A tryptophan on a helix near the target's C-terminus was the most distinctive residue of this site, which also included leucines, aspartates and several arginines. The target was an AAA+ ATPase domain-containing protein from Actinomycetes, and the binder was a 72-residue helical minibinder. Every structure and outcome described here was computed, and none was measured.

Target sequence: MPNIALYGLPGAGKSTFARLLTQQLGTSGVPCALVKIGAPLYELQALIYSVAGRPLLEPTAQDGLLLADLAGHLRRINPTSLTDLFAAKVAAAPSGSVLVCDDMRAPDVEAVTDLGFRLVEITAPEPLRCRRRQSRGDLSQGDEQHPSEAPVEAQPWLRVHNDGDLDRLWDEAGRVAAQVLR

Starting binder: MKLTKKQEKELEKFVKKLEKKGMSKDYVIDLVTFFANRNNASMIRKILKDEGFENEIELFDKLLDFVKKVKN

Predicted complex (target, then binder):
Amino acid sequence: MPNIALYGLPGAGKSTFARLLTQQLGTSGVPCALVKIGAPLYELQALIYSVAGRPLLEPTAQDGLLLADLAGHLRRINPTSLTDLFAAKVAAAPSGSVLVCDDMRAPDVEAVTDLGFRLVEITAPEPLRCRRRQSRGDLSQGDEQHPSEAPVEAQPWLRVHNDGDLDRLWDEAGRVAAQVLR
Amino acid sequence: MKLTKKQEKELEKFVKKLEKKGMSKDYVIDLVTFFANRNNASMIRKILKDEGFENEIELFDKLLDFVKKVKN
């Protein structure tokens, strides 16, 4: 059973699809976990806020400016730092589990595919993507338009179109889960 | 799911409050429809958190409670 990495333009519904896919795989008795390449950045963010005297209440809070700066510094220090940590997490995963990564970006594609992840592209029409960007509760606006966040140009194993109907997206997660189980 | 006129007005009030917080009406309706079909509030909360609507979860939970009452 292959591990899965999702990619697509901002607002395409990658995080939503990852949740639906995890549930579909869980219904079939497959241990499944969401994994993020950016997980170390959230840990560093939390430490910085703690040191600054403003501890974060939610582990998923996003200071987008800080997260982008941290990623830049880690990659300047060691270009493979984030993907090396991700590889270690993948190697420690329980046997027989399926890992789903929902935050793969263009710089990460080679490392992720080298780890044996199969790519799933999530597409959505522009109006749908725009309507989802109105509010996210971010601590500062991360620049999802940042030049280093260029679109991924890899050939996908499977493609999923998100037309905004969650029941259809649920059915698509079922289709992808069935392919994983083959 | 069928709603009385009173229930439709109540739903519209929730939708307007969520729109003021930045959620589109279409997205709110999509989530409500999905909840009505799947009855999984935990998944809805996780989706909202993942999509950056963490601050809206409390209000959305009240909306989901309303939907549960309508279905009963």

Each candidate was made from, and compared with, the best design up to that point, called the parent. Residues belong to the binder unless marked as the target's.

## Candidate 1: D50L

D50, on helix 3, lay against target R19 and formed a salt bridge with it. With leucine there, predicted affinity fell. The binder could not be placed reliably, but the likely cost was the lost charge pair, which a hydrocarbon side chain cannot replace.

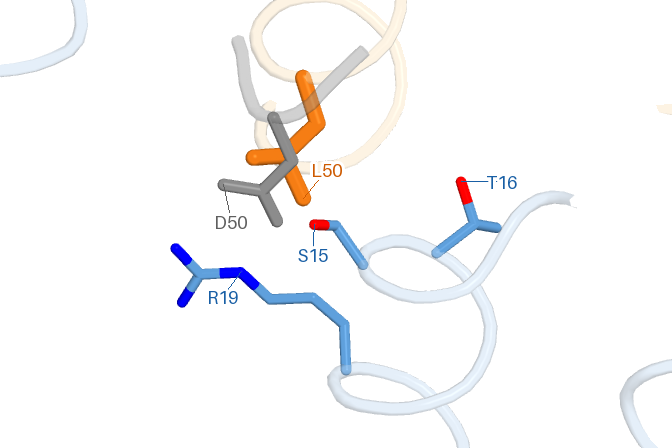
D50L beside target S15, T16 and R19, with the old side chain gray, the new one orange and target residues blue. In every panel, a dashed line is a polar contact in that particular model; the text goes by what most predictions agree on, which may be fewer bonds.

## Candidate 2: F34Y and I47H

F34, on helix 2, nestled against target L166, D167 and W170, while I47 on helix 3 met target T16. The candidate ranked worse, and its position was uncertain. Both substitutions added polarity to nonpolar contacts, so either could have been responsible.

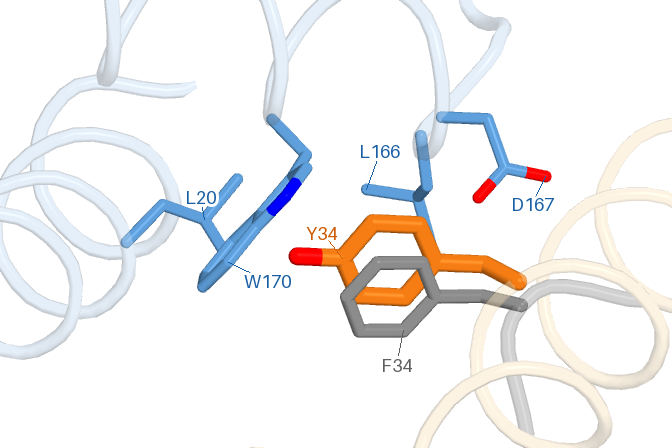
F34Y, overlaid on the parent's pose, with target L20, L166, D167 and W170.

## Candidate 3: F53M and E54Q

On helix 4, F53 grazed target R132, S135 and R136, and E54 hydrogen-bonded to target T60. Changing both was predicted to diminish binding. No dependable complex emerged, leaving the lost ring and the lost charge as possible causes.

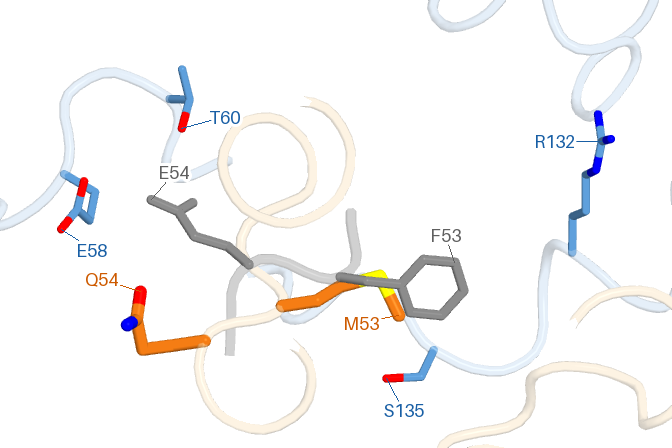
F53M and E54Q, overlaid on the parent's pose, with target E58, T60, R132 and S135.

## Candidate 4: Y27F and F53P

Y27, on helix 2, brushed target T16 and R132, and F53 lightly touched target R132, S135 and R136. Predicted affinity was lower for this pair, with no clear binding mode. Proline may have disrupted helix 4, although its effect was not separated from the loss of the tyrosine hydroxyl.

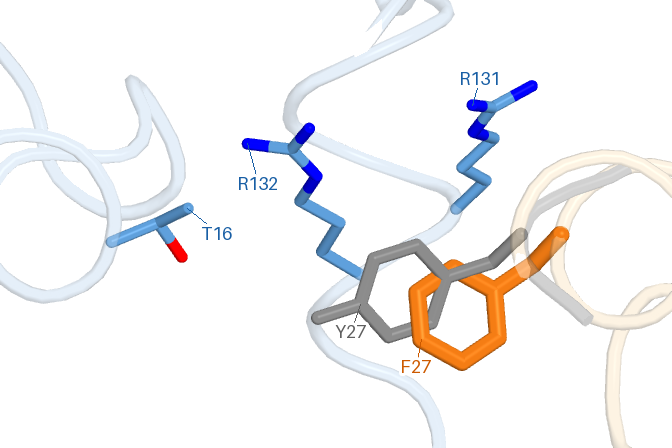
Y27F, overlaid on the parent's pose, with target T16, R131 and R132.

## Candidate 5: L31I and R38K

On helix 2, L31 rested on target L166, while R38 paired with target D167 and leaned on target W170. The substitutions were predicted to be damaging, and the new contacts were unresolved. Lysine kept the charge, so the cause may have been shape: the missing flat guanidinium group, or isoleucine's branch near the backbone.

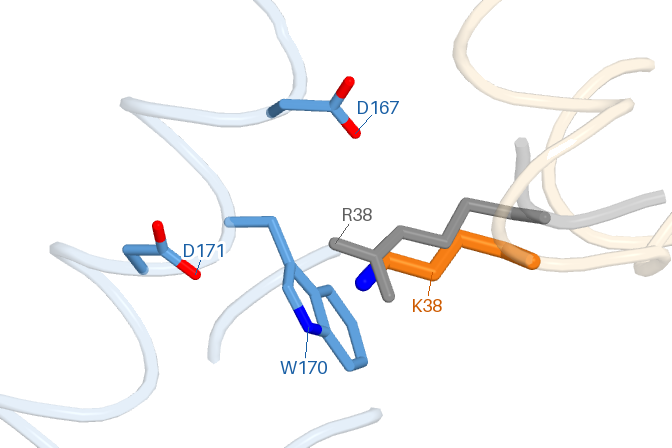
R38K with target D167, W170 and D171.

## Candidate 6: D30S

D30, on helix 2, made only glancing contact with target G164 and L166. Predicted affinity rose with serine, and this candidate became the parent. S30 hydrogen-bonded to the backbone of both target residues, and F53 settled against target R136. A small hydroxyl that can both donate and accept hydrogen bonds probably suited this loop-to-helix junction better than a carboxylate.

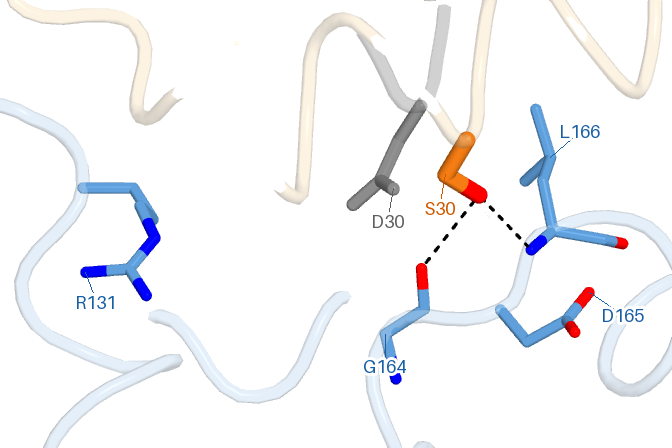
D30S with target R131, G164, D165 and L166.

## Candidate 7: K46E and N55K

K46, on helix 3, lay against target R19 despite their shared positive charge, and N55 on helix 4 had no consistent partner. The pair was predicted to be tolerated, ranking about level, so the parent stayed. E46 formed a salt bridge with target R19, D50 gained packing against that arginine, and K55 reached target E58, while F53 lost its packing against target R136. These changes may have offset one another.

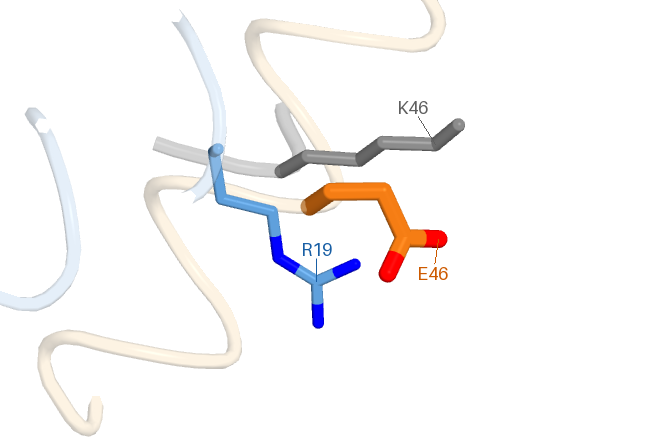
K46E with target R19.

## Candidate 8: S24N and N55L

S24, in the loop before helix 2, skimmed target R131, whereas N55 made no lasting contact. Predicted affinity fell sharply. The complex could not be modelled reliably, and the sparse original contacts did not explain so large a loss.

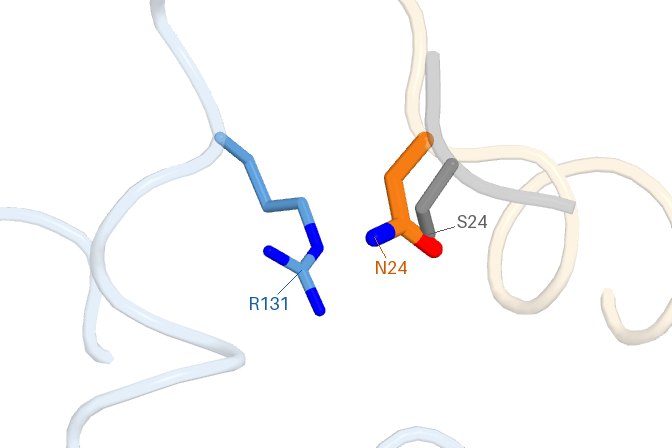
S24N, overlaid on the parent's pose, with target R131.

## Candidate 9: I47Q and E51D

Both helix 3 residues engaged target T16, I47 through packing and E51 through a hydrogen bond. This candidate ranked worse. The binder shifted, with D51 forming a salt bridge to target R131 and Q47 only grazing target T16 and L166. S30 lost its bond to target G164, and F53 its packing against target R136. Those losses and the weaker hold on target T16 apparently outweighed both the new bridge and the separation of E54 from like-charged target E58.

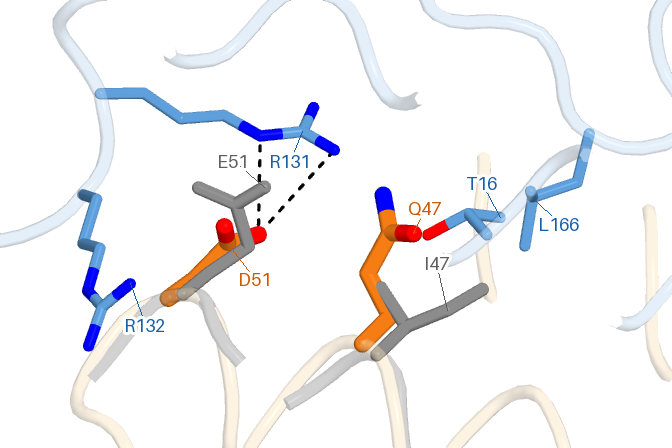
E51D and I47Q, with the parent overlaid on the new pose, near target T16, R131, R132 and L166.

## Candidate 10: L31Y and E51N

In the parent, L31 contacted target L166 and E51 hydrogen-bonded to target T16. Replacing them was predicted to be severely damaging, and no trustworthy placement was found. Tyrosine may have been too bulky, or asparagine too short to preserve the bond.

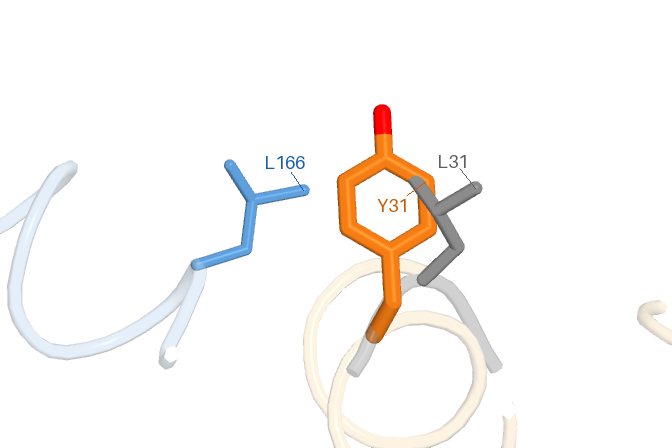
L31Y, overlaid on the parent's pose, with target L166.

## Candidate 11: K46Y

Here K46, the like-charged neighbour of target R19, was replaced alone. Predicted affinity was far lower, and the binding mode was unclear. Since glutamate had been tolerated in candidate 7, this position may have needed a flexible, charged side chain more than relief from repulsion.

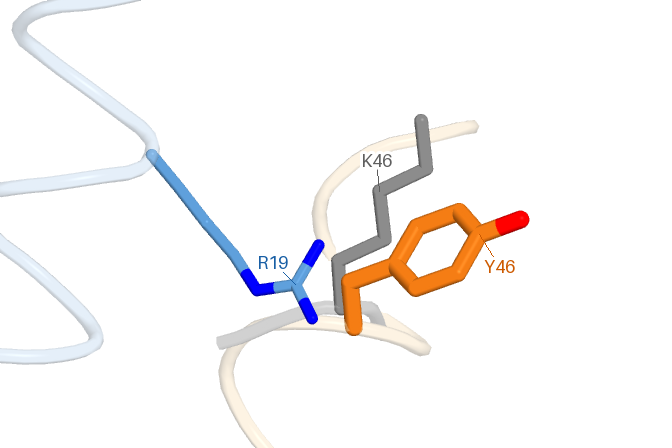
K46Y with target R19.

## Candidate 12: R38H and M43L

R38 formed a salt bridge with target D167 and touched target W170, while M43 on helix 3 lay against target L20 and Q23. The candidate ranked far better and became the parent. H38 hydrogen-bonded to target D167 and stayed against the tryptophan. L43 kept methionine's partners and added target R19, although F53 lost its packing against target R136. More compact, less flexible side chains may have fitted more snugly, but neither substitution was tested alone.

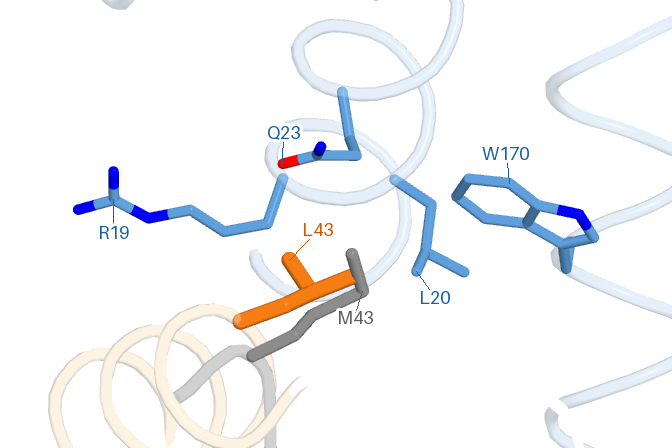
M43L with target R19, L20, Q23 and W170.

## Candidate 13: F34S and H38Y

F34 and H38 both engaged target D167 and W170, with F34 also covering target L166. The substitutions were predicted to diminish binding greatly, leaving no reliable arrangement. Serine probably removed much of the packing surface, and tyrosine may have been too long to reproduce histidine's hydrogen bond.

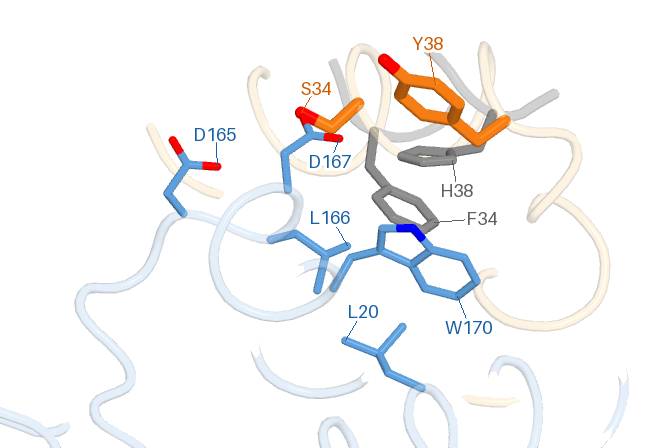
H38Y and F34S, overlaid on the parent's pose, with target L20, D165, L166, D167 and W170.

## Candidate 14: F34Y and L43I

F34 sat against target L166, D167 and W170, and L43 against target R19, L20 and Q23. Predicted affinity fell steeply, and the new contacts could not be established. This second loss involving F34Y suggested that a hydroxyl fitted poorly there, though another substitution accompanied it both times.

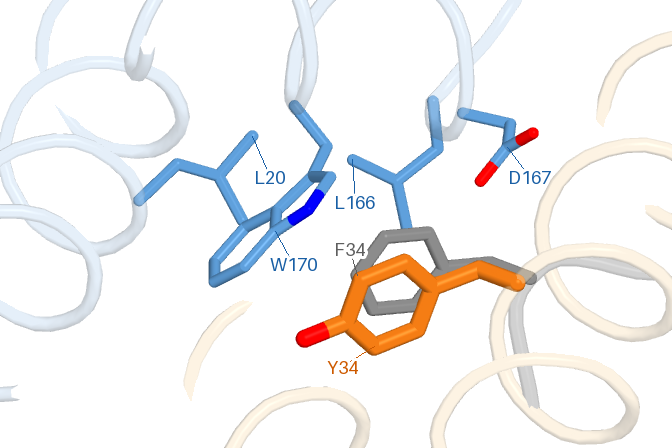
F34Y with target L20, L166, D167 and W170.

## Candidate 15: S24F and E58P

In this parent, neither loop residue S24 nor the binder's own E58, on helix 4, contacted the target consistently. The pair was predicted to boost binding and was kept. F24 packed against target L128, R131 and R132, and D26 regained a salt bridge with target R131. P58 found no steady partner. The ring's contact with the leucine and arginine side chains was the likelier source of the gain, although an indirect effect of proline remained possible.

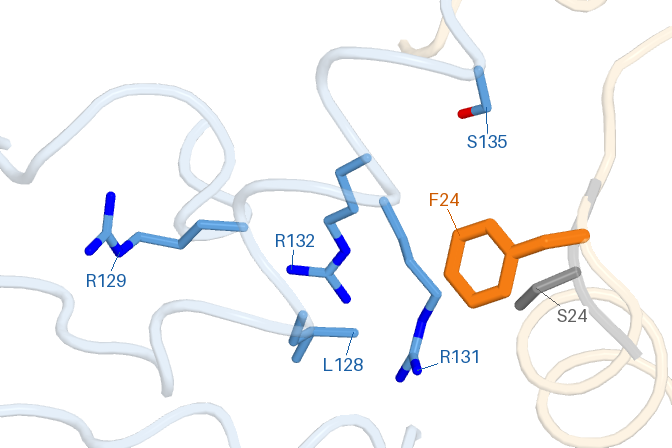
S24F with target L128, R129, R131, R132 and S135.

## The resulting design

Candidate 15 was the best overall, carrying S24F, D30S, R38H, M43L and E58P. It ranked far better than the starting binder, and its interface was predicted with confidence.

Final binder: MKLTKKQEKELEKFVKKLEKKGMFKDYVISLVTFFANHNNASLIRKILKDEGFENEIPLFDKLLDFVKKVKN

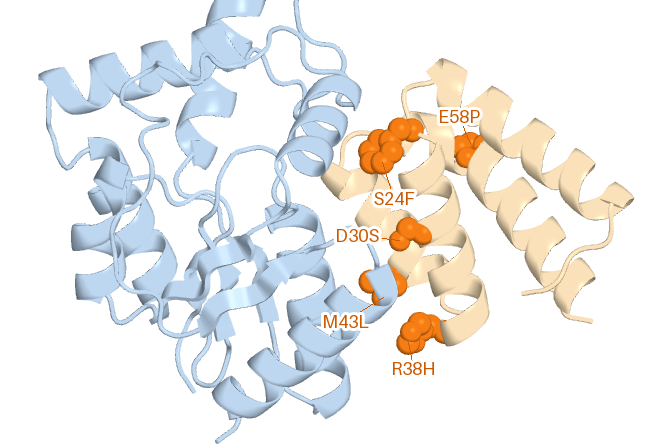
The final complex, with the target pale blue, the binder pale orange and side chains that differ from the start as orange spheres.

## What the predictions favored

Along helix 2, the predictions favored phenylalanine at 34 against target L166 and W170, a small hydroxyl at 30 for the target backbone, and hydrogen bonds from N37 and H38 to target D167. Nearby, an aromatic ring at 24 and an acid at 26 engaged the target helix bearing R131.

On helix 3, they favored leucine at 43 against target R19 and Q23, with nonpolar I47 and acidic D50 also meeting that arginine. Glutamate at 51 had the length to reach target T16 and R136.

The clearest things to avoid were leucine at 50 and tyrosine at 46, each predicted to be damaging alone. Paired substitutions also argued, less firmly, against tyrosine or serine at 34, shorter side chains at 51, and replacing L31, I47 or F53. Like-charge neighbours persisted at K46 and E54, and no candidate that replaced either ranked better.